The target is acylphosphatase.

Target sequence: MKRRVHVLVYGRVQGVFFRDFTRRQAHRFGVKGWVRNLMDGSVEIMAEGDEENLKLFLDEVRKGPPLAVVEKLDVEWMDFKGEFLDFRITF

Starting nanobody, numbered sequentially along the chain: QVQLQESGGGLVQAGGSLRLSCAASGSISSIRNMGWYRQAPGKEREFVAAIFSDGYTRYADSVKGRFTISRDNAKNTVYLQMNSLKPEDTAVYYCAVLQRAGGLSYYWGQGTQVTVSS

In silico complex, binder last:
């Protein structure tokens, strides 16, 4: 089943290649959407895909790349919209 | 929509203290965090501190150990206790709330000036 998820990632997550890591995991699991840095030092993700693949994707986001420290993950599950064609880093 | 009322700014000598307050009202049921940002002349607005409804706090590295954020949930008010102030802390301080309702929205106060003289 296709789903949509909005994610806020808190911790030491900027300046540690988090957005590139997220895009690589999205490609790995067939997830479409975007990732960006927020002004408060957090990372924001909007993602769509198969629900099971989104869960695997989120497992990787929770781990983060080697230099990151993920302290809190705030996840909101939503209905699929079919809005995205790829996964991009945005601003 | 959310309305923010800030207070507590002013002029203080280096090494001194100030306490900022920000009261939130309006459509406050979906607020994820409340916090403080600051903007010095000629610089971009930067994060200072935030506190979440579950008590999780975050601080910019430049203020850790000197600033303390707290909240009074009954009043929907956040406080920033600023100790050991330095001239580089001089800025307009903005209260902000992060609200999630089908997306992400930031709501900003008018700002309060903090000036730290050497």
């Amino acid at each position: 089943m296709k789903r949509r998820v909005h994610v806020l990632v808190y911790g030491r997550v900027q300046g540690v290649f988090f957005r590139d890591f997220t895009r690589r995991q999205a490609h790995r699991f067939g997830v479409k959407g975007w990732v960006r840095n927020l002004m408060d030092g957090s990372v924001e993700i909007m993602a769509e895909g198969d629900e099971e693949n989104l869960k695997l994707f989120l497992d990787e986001v929770r781990k983060g790349p080697p230099l990151a420290v993920v302290e809190k993950l705030d996840v909101e599950w939503m209905d699929f919209k079919g809005e995205f064609l790829d996964f991009r880093i945005t601003f | 929509q959310v309305q923010l009322q800030e207070s507590g700014g002013g002029l203080v000598q280096a090494g001194g203290s100030l306490r900022l307050s920000c009261a939130a009202s309006g459509s406050i049921s979906s607020i994820r965090n409340m916090g403080w940002y600051r903007q010095a002349p000629g610089k971009e607005r930067e994060f200072v501190a935030a506190i979440f409804s579950d008590g999780y706090t975050r601080y910019a590295d430049s203020v850790k150990g000197r600033f303390t954020i707290s909240r009074d949930n009954a009043k929907n008010t956040v406080y920033l206790q600023m100790n050991s102030l330095k001239p580089e802390d001089t800025a307009v301080y903005y209260c902000a709330v992060l609200q999630r309702a089908g997306g992400l929205s930031y709501y900003w106060g008018q700002g309060t000036q903090v000036t730290v003289s050497s």

All structures and binding outcomes here are computational predictions, and none has been measured.

Problem: Would I regret ordering the nanobody mutant D54N with R58W?

Solution: Probably; predicted binding is far worse, and the starting design remains the reference. In CDR2, D54 forms a salt bridge with target K72, while R58 rests on target Y10 and hydrogen-bonds to the backbone of target D40. The mutant removes both charges and cannot be placed reliably, so either change could be responsible.

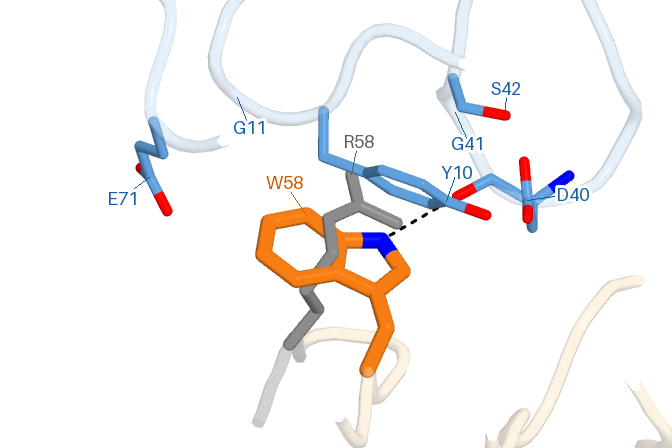
R58W near target Y10 and D40, with the old side chain gray, the new one orange and target residues blue. Each close-up shows one of several predicted models, with close polar atoms joined by dashes; the text counts only contacts that most of the models share.

Problem: After G102N and L104A, does binding go down?

Solution: No, it is predicted to go up, making this the new reference. In CDR3, L104 lies against target H6, L8 and E44, whereas A104 hydrogen-bonds through its backbone to target R36 and E44. A smaller side chain may let the loop settle closer. N102 adds only glancing contacts around target R4 and M46, though the mutations' contributions cannot be separated.

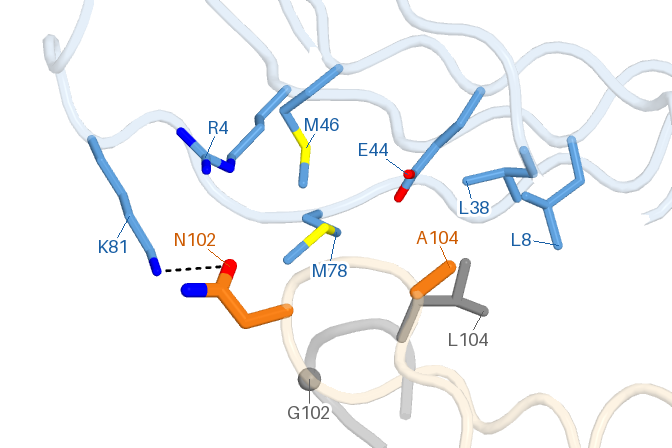
L104A and G102N near target R4, L8, E44 and M46.

Problem: Does N102D with G103P gain or lose affinity relative to the reference?

Solution: It loses predicted affinity and is set aside. D102 forms salt bridges with target R4 and K81 but approaches the like-charged target E83. Where G103 only skims the surface, P103 sits against target W34 and R36. Binder R100 also leaves target H6, as binder R32 reaches it. Repulsion or this rearrangement may outweigh the gains.

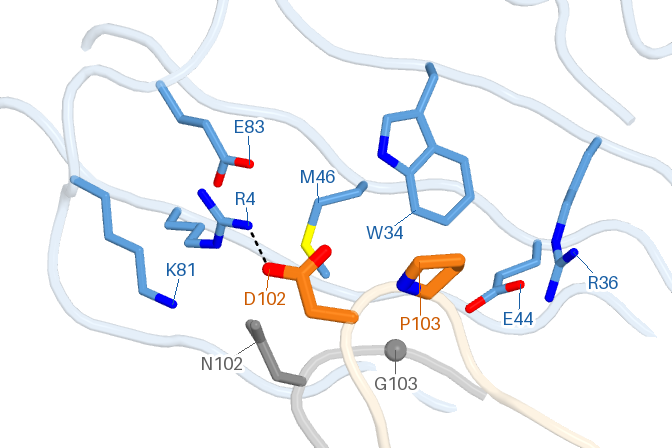
N102D and G103P near target R4, W34, R36, K81 and E83.

Problem: Would ordering N102D with Y106G be a mistake?

Solution: Probably; predicted binding falls sharply, so the reference stays. Y106 in CDR3 covers target M39 and hydrogen-bonds to target D40, and glycine has no side chain to do either. The negative charge at 102 may also hurt, but no dependable pose emerges to show which matters more.

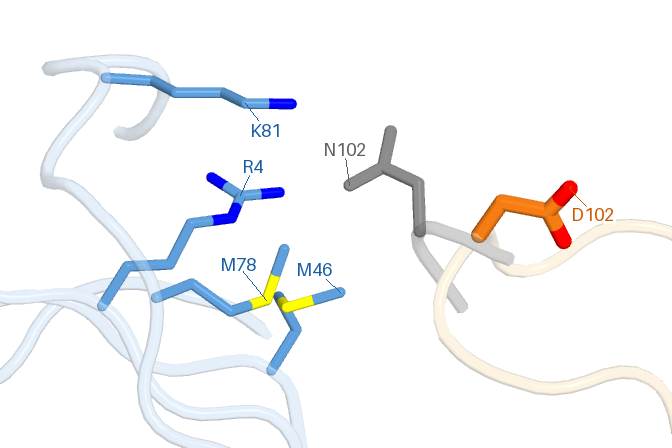
N102D laid onto the reference pose, near target R4, M46 and K81.

Problem: Do R32H and A104T lower binding?

Solution: Yes, predicted binding goes down, and neither is kept. At 32 in CDR1, histidine touches target L8 and hydrogen-bonds to target Y10, but gives up arginine's salt bridge with target D74. T104 adds packing on target L8 and E44 and side-chain hydrogen bonds to target R36 and E44. These additions may not compensate for losing a positive charge beside an acidic patch.

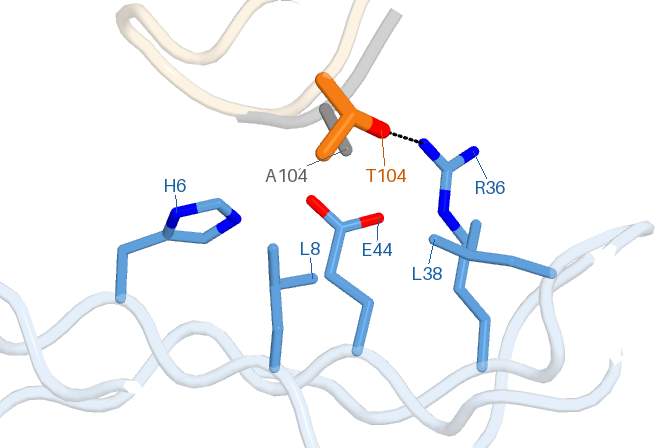
A104T near target L8, R36 and E44.

Problem: How does the affinity of N102Y with A104W compare with the reference?

Solution: Predicted affinity is much lower, and the reference holds. Large aromatic rings replace the lightly touching N102 and the small A104, whose backbone bonds to target R36 and E44. Crowding is plausible, but the model finds no trustworthy arrangement to confirm it.

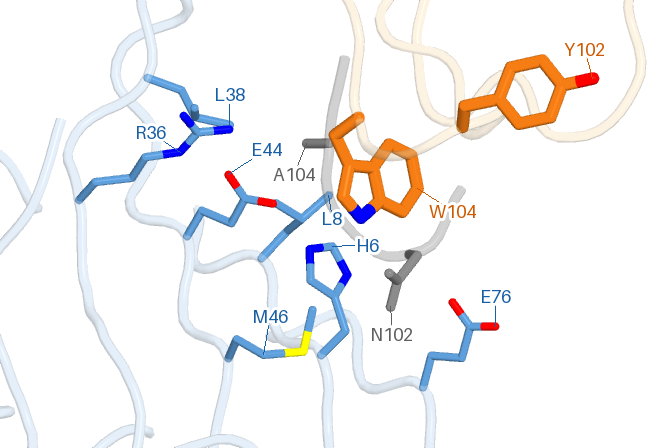
A104W and N102Y near target H6, R36, E44 and M46.

Problem: Is R32L with Y106G something I'd regret ordering?

Solution: Probably; binding is predicted to be far weaker, so both are dropped. Leucine cannot pair with target D74 as R32 does, and glycine removes the ring lying on target M39. The mutant's placement is uncertain. Both Y106G mutants fare badly, although each carries another suspect mutation.

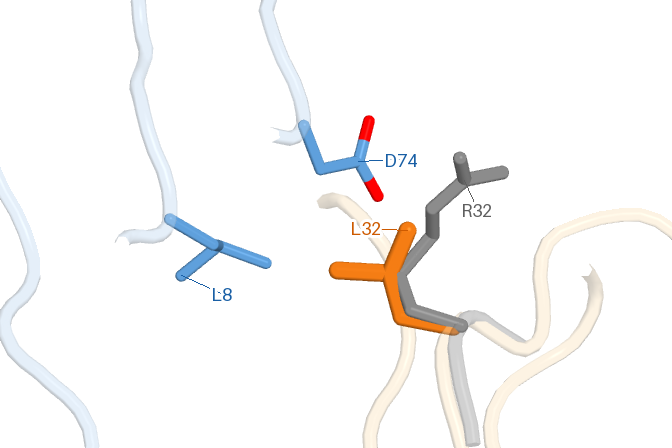
R32L laid onto the reference pose, near target L8 and D74.

Problem: After A101G alone, does binding go down?

Solution: No, predicted binding stays about level, and the reference is unchanged. A101 in CDR3 has no consistent contact, and G101 merely brushes target M46 and M78. The methyl group appears dispensable.

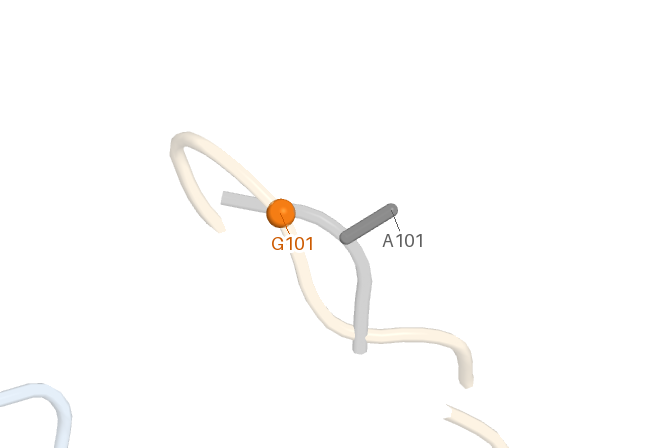
A101G, with no target residue close enough to be drawn.

Problem: Does A101G with G103P gain or lose affinity?

Solution: It gains predicted affinity and becomes the reference. P103 again replaces glycine's faint contacts with packing on target W34 and R36, while G101 only grazes the surface. Binder R32 takes over target H6 from binder R100 and also reaches target L8.

Since A101G alone is neutral, proline probably drives the gain, perhaps by stiffening the loop while G101 accommodates it. That casts suspicion on N102D in the earlier proline mutant.

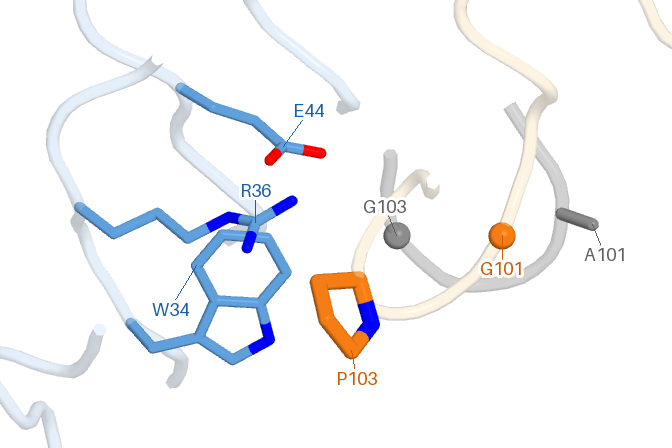
G103P and A101G near target W34, R36 and E44, with the old binder laid onto the new pose.

Problem: Would I be sorry to order Y56H with G101E?

Solution: Probably; predicted binding is much worse, so the reference stands. Y56 in CDR2 lies against target Y10 and K72 and hydrogen-bonds to target E71, but the shorter histidine scarcely reaches K72. E101 brings a negative charge to an already acidic face and only brushes target H6, which binder R32 releases. Either mutation could contribute.

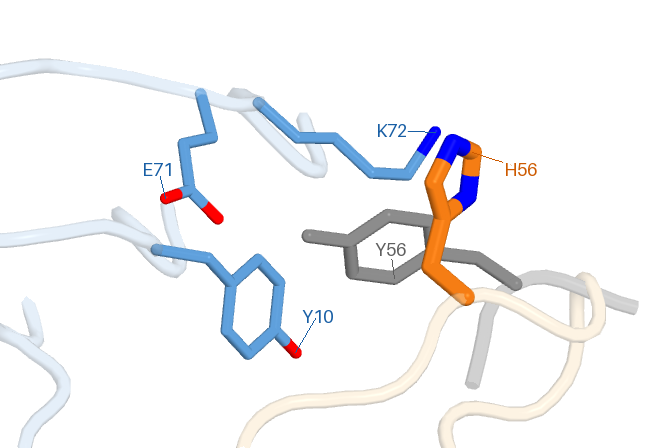
Y56H near target Y10, E71 and K72.

Problem: Does F52T reduce binding?

Solution: No, predicted binding rises, and T52 joins the reference. Phenylalanine and threonine at this CDR2 position both rest against target Y10, so the contacts do not explain the gain. The smaller side chain may simply fit more easily.

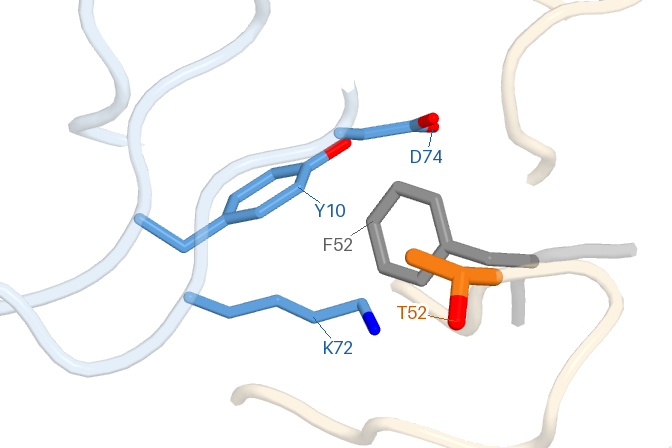
F52T near target Y10, K72 and D74.

Problem: Does N33F with S53R raise or lower affinity?

Solution: It lowers predicted affinity and is not kept. In CDR1, F33 trades asparagine's hydrogen bond to target Y10 for packing on target L8, Y10 and D40, and binder framework residue R45 loses touch with target M39. Neither serine nor arginine at 53 makes a lasting contact. The cause remains unclear.

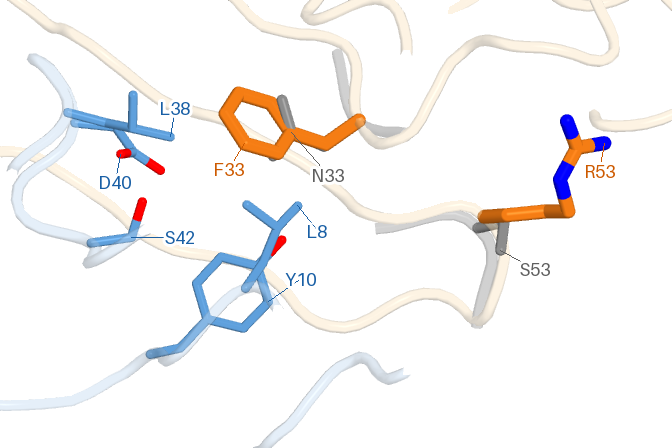
N33F and S53R near target L8, Y10 and D40.

Problem: Would I regret ordering R32K with N33F?

Solution: Not really; predicted binding is about the same, and the reference stays. K32 loses arginine's contacts with target H6 but preserves the salt bridges to target D74 and E76. F33 makes the same trade as before, so losing the hydrogen bond to target Y10 is not necessarily costly.

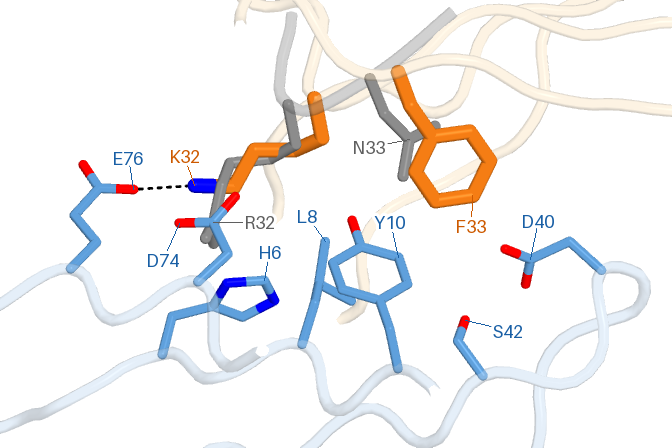
R32K and N33F near target H6, Y10, D74 and E76.

Problem: Does R32K by itself weaken binding?

Solution: No, predicted binding stays roughly level, and the reference keeps R32. Lysine again lets go of target H6 while retaining target L8, D74 and E76. Positive charge here seems more important than arginine's additional hydrogen bonds.

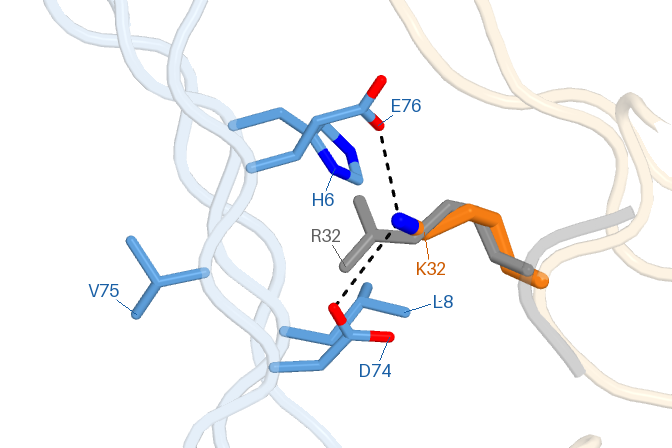
R32K near target H6, L8, D74 and E76.

Problem: Does S53R with Y106L gain or lose affinity?

Solution: Neither, according to the prediction, so the reference is retained. Position 53 still has no stable contact, and L106 only grazes target M39, which tyrosine covers. An aromatic ring at 106 thus seems optional in this reference. S53R and N33F each appear in a neutral mutant, leaving their joint decline unexplained.

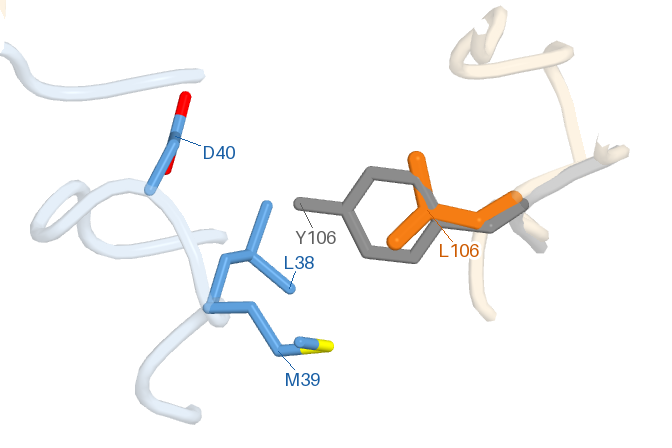
Y106L near target L38, M39 and D40.

Problem: Is R58N with P103G an order I'd regret?

Solution: Probably; predicted binding drops steeply, and both are discarded. N58 keeps the hydrogen bond to the backbone of target D40 but loses arginine's salt bridge with that residue and its packing on target Y10. G103 gives up proline's fit against target W34 and R36, and binder N102 loses its hydrogen bond to W34. The reversal fits proline's earlier benefit, though R58N may share the cost.

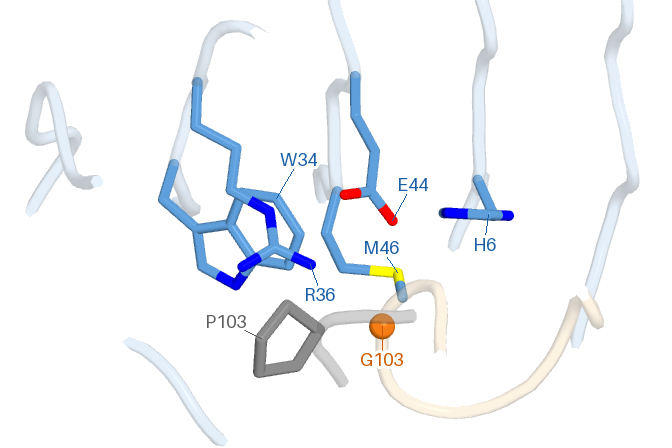
P103G near target W34, R36 and E44.

Problem: After R32K and T57A, does binding fall?

Solution: No, it is predicted to stay about level, leaving the reference in place. K32 again keeps the salt bridges to target D74 and E76. Neither threonine nor alanine at 57 in CDR2 engages the target consistently, which may explain the tolerance.

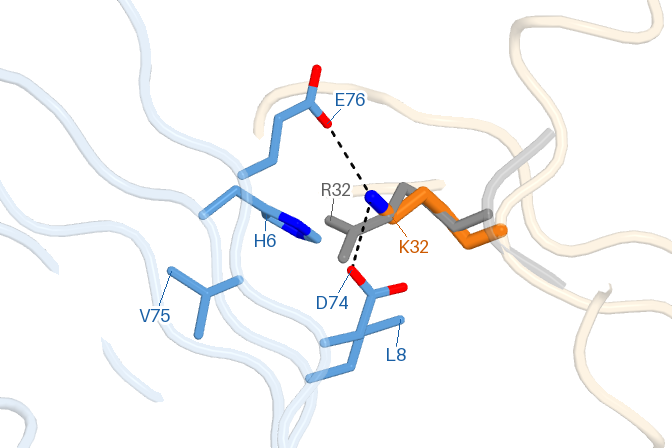
R32K near target L8, D74 and E76.

Problem: Does N33Y with T52H gain or lose affinity against the reference?

Solution: It loses a great deal of predicted affinity and is not adopted. Y33 exchanges the hydrogen bond to target Y10 for one to target D40 and touches target L8. H52 keeps threonine's packing on target Y10 and adds hydrogen bonds to it and target D74. The contacts do not account for the loss, though neighboring rings might crowd each other.

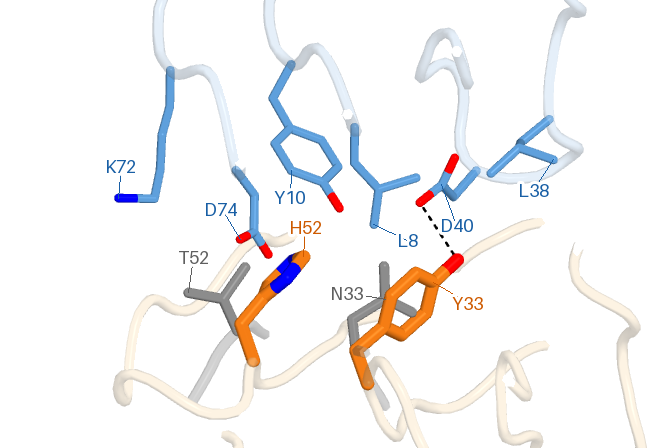
N33Y and T52H near target L8, Y10, D40 and D74.

The best design is the reference established by F52T, which also carries A101G, G102N, G103P and L104A. It has a confidently modelled interface and is predicted to bind far better than the start.

Final sequence: QVQLQESGGGLVQAGGSLRLSCAASGSISSIRNMGWYRQAPGKEREFVAAITSDGYTRYADSVKGRFTISRDNAKNTVYLQMNSLKPEDTAVYYCAVLQRGNPASYYWGQGTQVTVSS

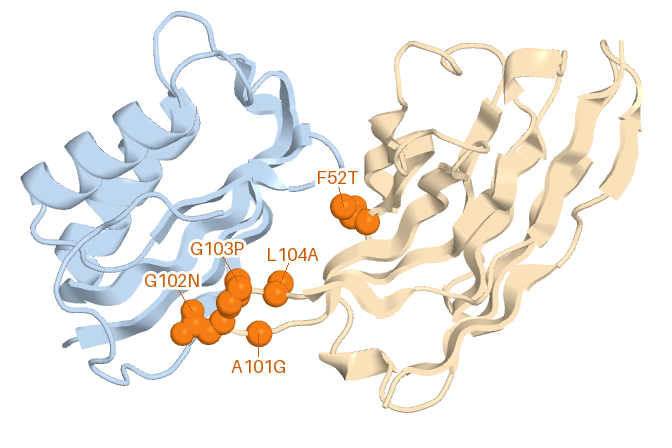
The final complex, with the target pale blue, the binder pale orange and side chains that differ from the start as orange spheres.

The predictions favor a binder that covers the target's strands and reaches its M39–D40 loop. Target D74 and E76 suit positive partners: arginine or lysine at binder 32, supported by binder R100. Around target Y10, the favored set is a small threonine at binder 52, tyrosine at 56 and arginine at 58, which also pairs with target D40. Binder D54 complements target K72, while binder Y37, R45, Y106 and W108 surround target M39.

In CDR3, the predictions favor glycine at 101, neutral asparagine at 102, proline at 103 against target W34 and R36, and alanine at 104, whose backbone bonds to target R36 and E44. They argue against acids at binder 101 or 102, bulky rings at 102 or 104, glycine at 106, rings at 33 and 52 together, and losing the positive charge at 32 or 58. These cautions all come from paired mutations, so the role of each single change remains an inference.